# Antibody Fv variants against a DUF2845 domain-containing protein

The target is a DUF2845 domain-containing protein from Gammaproteobacteria: MMKTTLLAALLLLASLAQASSTLRCGSELISLGDSAWEVLRKCGEPVNQSQLGLKLQRDEYGLRYDVGVEEWIYGPRNGMYHILRFEGGRLRDIRSERNL

The starting Fv, numbered sequentially along each chain, is: VH: EVQLVQSGAEVKKPGESLKISCKGSGYTFTNYLIGWVRQMPGKGLEWMGIIYPAESFLRYSPSFQGQVTISADKSITTAYLQWSSLKASDTAMYYCARHPINIDDPSKWLWGQGTLVTVSS VL: DIVMTQTPLSSPVTLGQPASISCRSSQSLVFSESKNYLSWLQQRPGQPPRLLIYEASNRASGVPDRFSGSGAGTDFTLKISRVEAEDVGVYYCMQDRELPVTFGGGTKVEIK

Predicted complex (target, then binder):
């Protein structure tokens, strides 16, 4: 019981990601809402880029539309990876994790 | 020294396919983006799209999305522009241009000599 | 898309006289560190475009000092202090602040 509880706590800690609204790339700062073009110009080439497919969204009038979703990974830097998710070409999420 | 050399002029009929090339030399190919620009006879410049040589970043102008394919082969430092079915309205001069990735790089767009594509029935 | 508007469309100039070309963008071209992502291109008759000015005011390598760029934000100017015969051609402003990259409509400089 105690070993199982300790293992579960370690797995939860390892799976915790820090979400943020900004990320520093050298002297530059990127923010949620930035375009992929801006991020590329500020942070350079990611170590990994994946196309995650389409995401269905609705506009303010209820009309459905699809946006492309992609994920860029930067790092490791100081033991951290930075995972950026773009929806419709705009940065929507920044997470930092020790392990992928 | 540093240059972009494009493939030669093309004369085609509507419905034919075409792939034109842009070879970079005298620089580290993977440090730069390659863009494609159309200039219709007597008209201005129109950006078609841009590619990072490893194809990890590829964006088209909305006007050209689905109309052409942009690709690259980093092993031979070459970018490509491709049509699956040419139209007479594709008659134009096509330029490739090099653009830096890094914001701190003072390097700028460097232009190829152009490839004239003529499509006539 | 950022719309780029150039004036004049045509600039006939006497040899040795100045020329001035205006470019306005529909949005600010300021990016990081107050840099303006505006370039000026020259296209001589029958030739590819050539970079003249980058970041609004910096001359590219090999460009004579009679070419100068100025402006910031949404309003930019290219000046040729003393037009020479080799300056005949079409001049374009270009922004790469955002994709798609967009160009002004061009200004034809010619000798009258």
């Amino acid at each position: 019981m105690m070993k199982t509880t300790l293992l579960a706590a370690l797995l939860l800690l390892a799976s915790l990601a820090q979400a943020s609204s900004t990320l520093r790339c050298g002297s530059e700062l990127i923010s949620l809402g930035d375009s992929a073009w801006e991020v590329l110009r500020k942070c350079g080439e990611p170590v990994n880029q994946s196309q995650l497919g389409l995401k269905l969204q609705r506009d303010e009038y209820g009309l459905r539309y699809d946006v492309g979703v992609e994920e860029w990974i930067y790092g490791p830097r100081n033991g951290m990876y930075h995972i950026l998710r773009f929806e419709g070409g705009r940065l929507r999420d920044i997470r930092s994790e020790r392990n992928l | 020294e540093v240059q972009l050399v494009q493939s030669g002029a093309e004369v085609k009929k509507p419905g034919e396919s075409l792939k034109i090339s842009c070879k970079g030399s005298g620089y580290t190919f993977t440090n730069y983006l390659i863009g494609w620009v159309r200039q219709m006879p007597g008209k201005g410049l129109e950006w078609m799209g841009i590619i990072y040589p490893a194809e990890s970043f590829l964006r088209y102008s909305p006007s050209f999305q689905g109309q052409v394919t942009i690709s690259a082969d980093k092993s031979i430092t070459t970018a490509y522009l491709q049509w699956s079915s040419l139209k007479a309205s594709d008659t134009a001069m096509y330029y490739c241009a090099r653009h830096p990735i890094n914001i701190d790089d003072p390097s700028k767009w460097l232009w190829g000599q152009g490839t004239l594509v003529t499509v006539s029935s | 898309d950022i719309v780029m508007t150039q004036t004049p469309l045509s600039s006939p100039v006497t040899l040795g006289q100045p020329a001035s070309i205006s470019c306005r963008s529909s949005q600010s071209l300021v990016f990081s560190e107050s840099k303006n992502y505006l370039s000026w291109l020259q296209q001589r008759p029958g030739q590819p475009p050539r970079l003249l000015i980058y970041e609004a005011s910096n001359r590219a390598s090999g460009v004579p000092d009679r070419f100068s760029g100025s402006g910031a934000g949404t309003d930019f100017t290219l000046k040729i202090s003393r037009v020479e015969a080799e300056d005949v051609g079409v001049y374009y402003c270009m922004q790469d602040r955002e994709l798609p990259v967009t160009f002004g409509g061009g200004t034809k400089v010619e000798i009258k």

All structures and binding changes described here are computed from predicted interfaces, not measured.

## CDR-H3 and CDR-H2 at the target's helix and strands

Step 1, heavy H99R in CDR-H3, gives a large predicted loss. In the parent, heavy His99 rests against Trp37 and Arg41 of the target helix. Arginine is longer and positively charged, so it may be hard to accommodate beside Arg41 in this parent, although the variant has no reliable pose to confirm this. The starting design remains the parent.

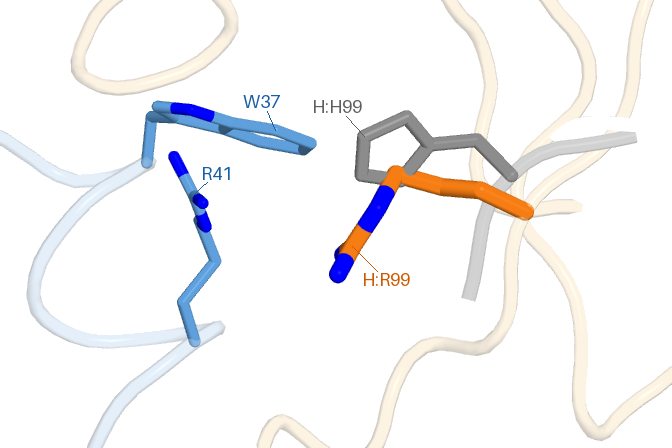
Heavy H99R beside target Trp37 and Arg41, with the old side chain gray, the new one orange and target residues blue. The close-ups each come from a single predicted structure, whose polar contacts are dashed; a bond that most other predictions lack is treated as absent in the text.

In step 2, heavy S56D in CDR-H2 is computed to be unfavorable and is dropped. Heavy Ser56 makes a backbone hydrogen bond with target Gln49, while the aspartate's contacts are uncertain. This loop also meets target Glu45, so an added negative charge may be unwelcome.

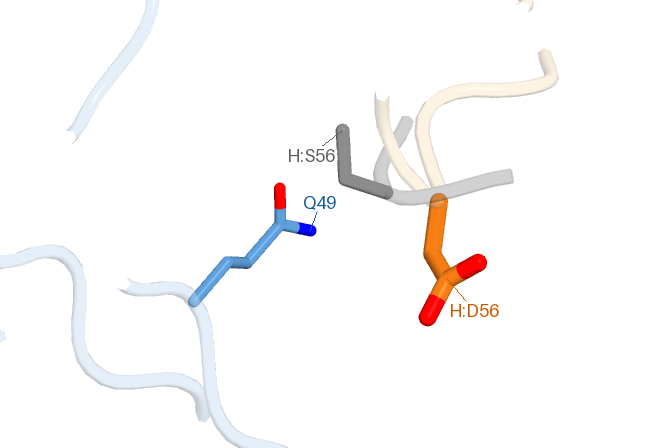
Heavy S56D with target Gln49.

Heavy F57L, step 3, underperforms by a wide margin in silico and is not kept. In CDR-H2, heavy Phe57 covers a hydrophobic patch formed by target Ala36, Trp37 and Leu40 on the helix and Trp72 on a strand. The variant cannot be placed with confidence. Leucine is also hydrophobic, but probably cannot reproduce the broad, flat contact of the ring.

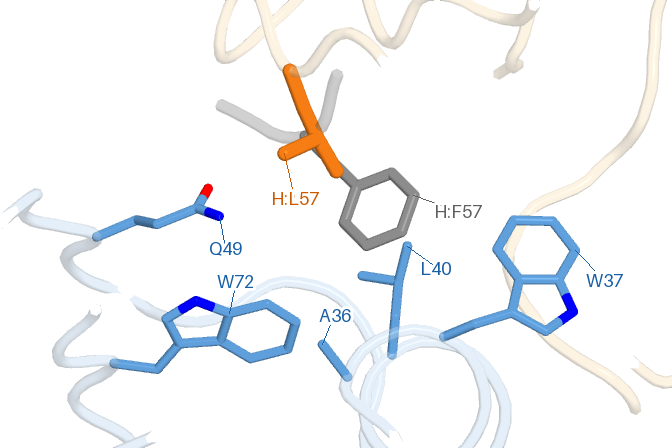
Heavy F57L among target Ala36, Trp37, Leu40, Gln49 and Trp72.

Step 4, heavy R59L, makes the Fv less likely to bind, by the model. Heavy Arg59 in CDR-H2 forms a salt bridge with Glu70 on a target strand. The new pose is uncertain, but leucine cannot pair with a carboxylate, which plausibly explains the loss. The arginine stays.

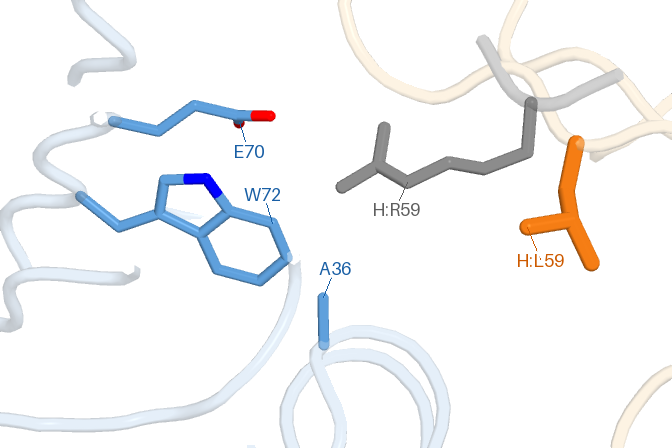
Heavy R59L with target Ala36, Glu70 and Trp72.

## Both chains around target Trp37 and Arg41

Step 5, light D96R in CDR-L3, is computed to be strongly unfavorable and is discarded. Light Asp96 makes a backbone hydrogen bond to target Trp37 and a salt bridge with target Arg41. No dependable structure emerges for the variant. The change would put a long, positive side chain next to Arg41, so both size and charge may count against it.

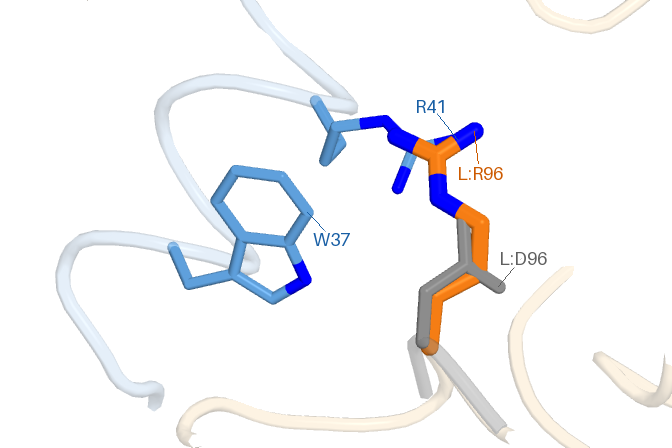
Light D96R laid onto the parent's pose, with target Trp37 and Arg41.

Step 6 combines heavy F29S with heavy H99R, for a large predicted loss. Heavy Phe29 in CDR-H1 has no persistent target contact, whereas heavy His99 lies against target Trp37 and Arg41. The variant's binding mode is unresolved. Because H99R alone is already costly on this parent, the effect of F29S cannot be separated out. The parent is unchanged.

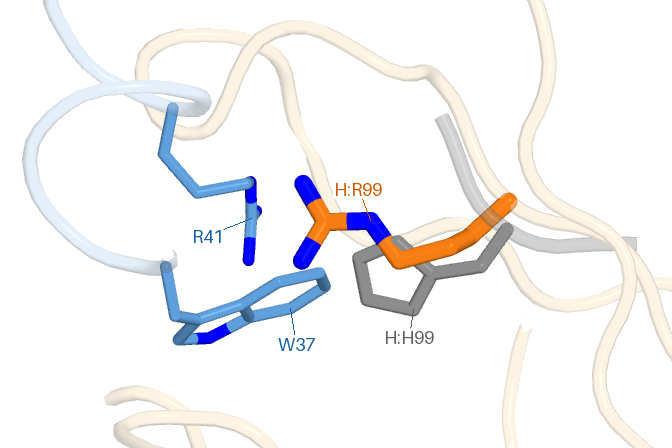
Heavy H99R in the variant laid onto the parent's pose, with target Trp37 and Arg41.

With light D96F, step 7, the design is much less likely to bind, by the model, and the aspartate is retained. A ring could in principle stack against target Trp37 or Arg41, the aspartate's partners, but no convincing pose is found. Taken with step 5, this suggests that the position tolerates large side chains poorly, charged or not.

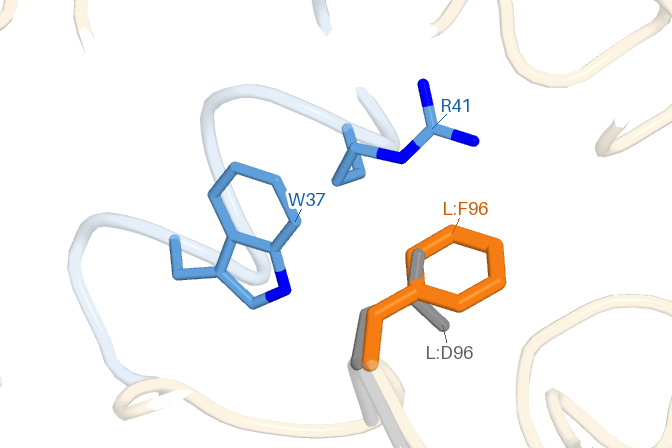
Light D96F beside target Trp37 and Arg41.

## Target Glu45 and Glu28

Step 8, heavy A54S in CDR-H2, gives a predicted gain. Heavy Ala54 makes no lasting contact, while the serine hydrogen-bonds to Glu45 in the target loop that follows the helix. A small hydroxyl donor suits a carboxylate, and this bond probably contributes.

Other contacts shift as well. Heavy Ser56 trades its backbone bond with target Gln49 for a hydrogen bond to Glu45. Heavy Tyr52 gives up its own bond to Glu45 and settles against target Leu40, and heavy Ile103 loses its main-chain bond with target Arg41. This variant becomes the parent.

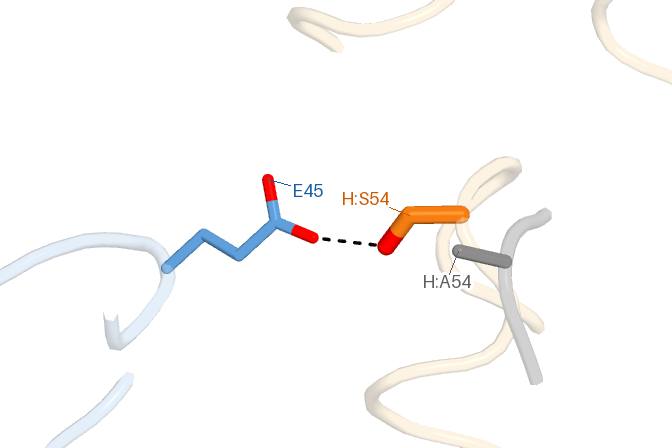
Heavy A54S with target Glu45.

Step 9 pairs heavy I103Q with light S32K and is computed to be roughly neutral. In CDR-H3, heavy Ile103 lies against target Glu28 and Arg41, whereas glutamine only grazes Arg41. In CDR-L1, light Ser32 hydrogen-bonds to Glu28, but lysine finds no stable partner despite its complementary charge. The contacts do not explain why these losses cost so little. Neither change is carried forward.

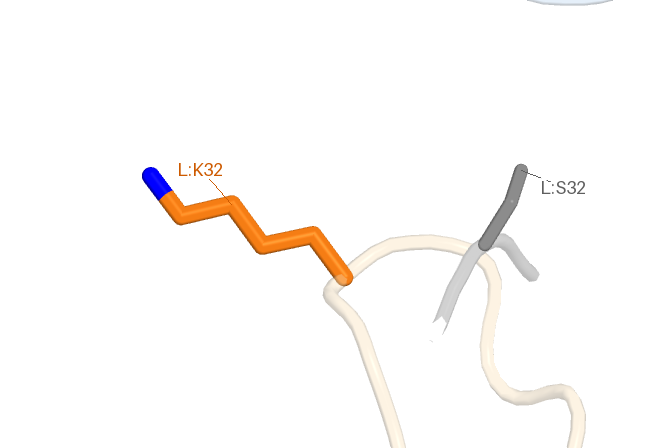
Light S32K with the parent laid onto the new pose, and no target residue near enough to be drawn.

## CDR-L3 and CDR-H2 around target Trp37

Light D96I, step 10, underperforms the parent in silico and is set aside. Isoleucine keeps the backbone hydrogen bond to target Trp37 but loses the salt bridge with target Arg41, while heavy Tyr52 regains its bond to target Glu45. Every replacement tried here is both larger than aspartate and not acidic, so either property could be responsible.

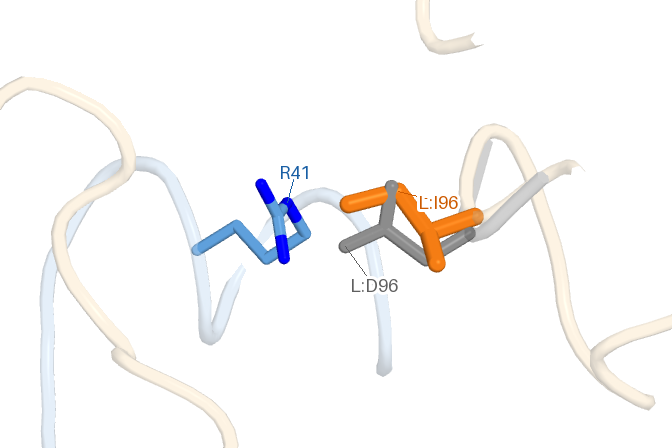
Light D96I with target Arg41.

A large predicted loss follows light L99H in step 11, so the leucine stays. This CDR-L3 residue presses against the indole of target Trp37. The histidine variant has no trustworthy pose, but its polar, rigid ring is probably a poor substitute for an aliphatic contact.

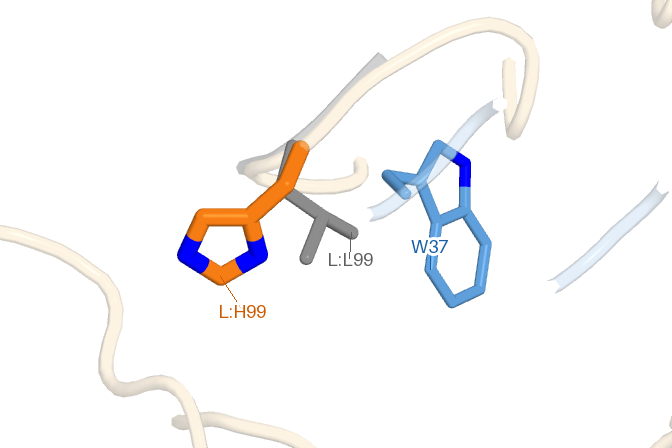
Light L99H laid onto the parent's pose, with target Trp37.

Step 12, heavy F57R, is computed to be highly unfavorable and is rejected. It replaces the ring on target Ala36, Trp37, Leu40 and Trp72 with a flexible, charged side chain, and the modelled complex becomes uncertain. Since leucine also fares poorly, the patch seems to need aromatic shape as well as hydrophobicity.

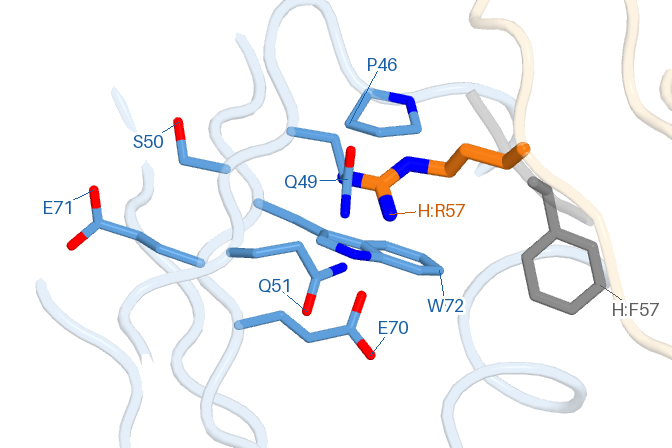
Heavy F57R laid onto the parent's pose, with target residues including Pro46, Gln49, Glu70 and Trp72.

## Heavy-chain loops along target Glu45 and Arg41

Step 13, heavy Y52S in CDR-H2, outperforms the parent in silico. The tyrosine lies against target Leu40 and Glu45. Serine gives up Leu40 but stays against Glu45 and hydrogen-bonds to it. Heavy Ser54 adds a backbone bond to Glu45, heavy Ile101 reaches the same residue, and heavy Ser56 meets target Pro46.

Removing the ring appears to let CDR-H2 fit the target loop more closely. The predicted gain comes despite the loss of the salt bridges from light Asp96 to target Arg41 and from light Arg97 to target Glu38. The parent now carries heavy Y52S and A54S.

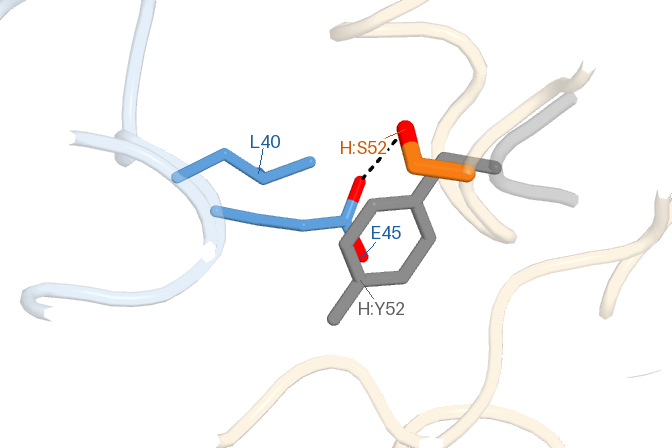
Heavy Y52S with target Leu40 and Glu45.

In step 14, heavy H99T with heavy I103K leaves predicted binding about the same. Heavy His99 only brushes target Arg41 in this parent, as does threonine. Lysine preserves the isoleucine's contacts with target Glu28, Arg41 and Lys42, including the main-chain bond to Arg41 that this parent again shows, and adds a salt bridge to Glu28.

The light-chain salt bridges return and light Phe31 meets Arg41. However, heavy Ser54 loses its backbone bond to target Glu45, and heavy Asp104 its hydrogen bond to target Ser27. These shifts may offset one another, and neither change is kept.

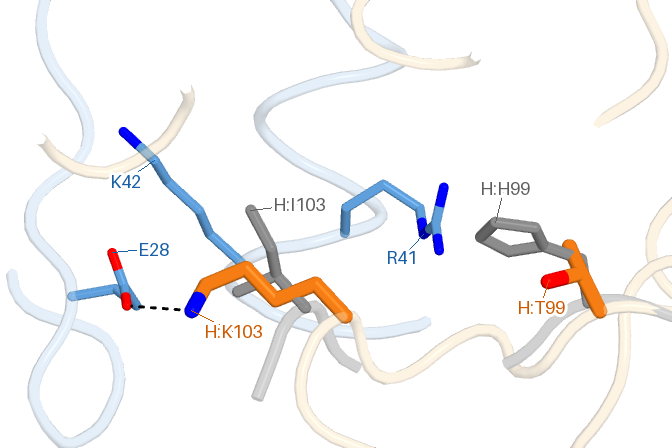
Heavy I103K and H99T with target Glu28, Arg41 and Lys42.

Step 15, heavy H99R with heavy N102T, is computed to be favorable, and both changes are kept. The parent's histidine and asparagine each make only glancing contact with target Arg41. Heavy Arg99 now lies against target Trp37, though close to the like charge of Arg41, and heavy Thr102 rests on Arg41.

Light Phe31 also gains contact with Arg41, and backbone bonds form from light Asp96 to Arg41 and from light Arg97 to Trp37. Heavy Ile101 loses its backbone bond to Arg41. Heavy Asp104 loses its bond to target Ser27 but no longer sits near the like charge of target Glu28.

The contrast with steps 1 and 6 suggests that H99R depends on its surroundings. N102T, the CDR-H2 serines or both may accommodate it, but no variant isolates the cause.

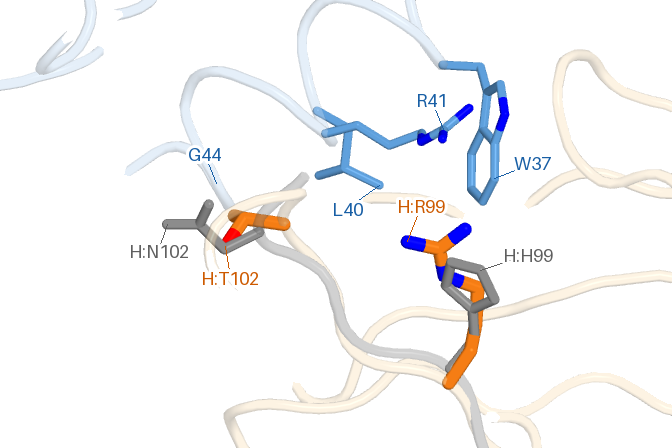
Heavy H99R and N102T with target Trp37, Leu40, Arg41 and Gly44.

## The whole interface

The best-ranked design carries heavy Y52S, A54S, H99R and N102T. It far outperforms the start in silico, and its interface is predicted with confidence.

Its sequence is: VH: EVQLVQSGAEVKKPGESLKISCKGSGYTFTNYLIGWVRQMPGKGLEWMGIISPSESFLRYSPSFQGQVTISADKSITTAYLQWSSLKASDTAMYYCARRPITIDDPSKWLWGQGTLVTVSS VL: DIVMTQTPLSSPVTLGQPASISCRSSQSLVFSESKNYLSWLQQRPGQPPRLLIYEASNRASGVPDRFSGSGAGTDFTLKISRVEAEDVGVYYCMQDRELPVTFGGGTKVEIK

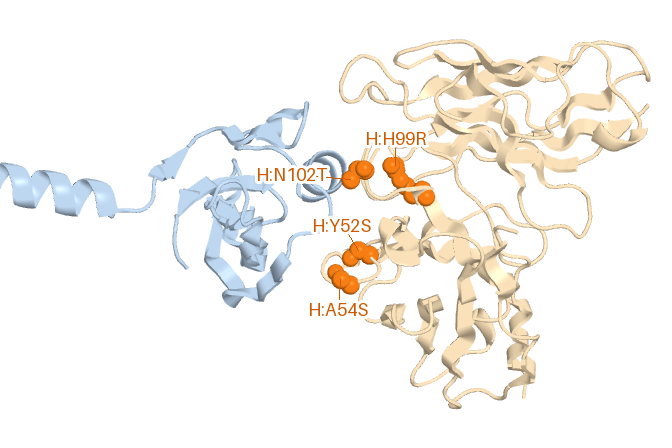
The final complex, with the target pale blue, the Fv pale orange and side chains that differ from the start as orange spheres.

The predictions favor hydrophobic cover for target Trp37 and Leu40, with an aromatic ring at heavy 57 and an aliphatic side chain at light 99. Heavy Leu33 and Ile50 share this patch but are untested. Beside it, small hydroxyl side chains at heavy 52, 54 and 56 suit target Glu45, and arginine at heavy 59 complements target Glu70.

Around target Arg41, the model prefers a short, acidic residue at light 96, although that residue's final contacts are backbone hydrogen bonds. Heavy 103 appears more tolerant, judging from paired changes. Arginine at heavy 99 is favored only in the design that also has heavy Thr102 and the new serines.

The predictions argue against an acid at heavy 56, losing the ring at heavy 57 or the charge at heavy 59, bulk at light 96, and a polar ring at light 99. Extra salt bridges do not by themselves ensure a predicted gain.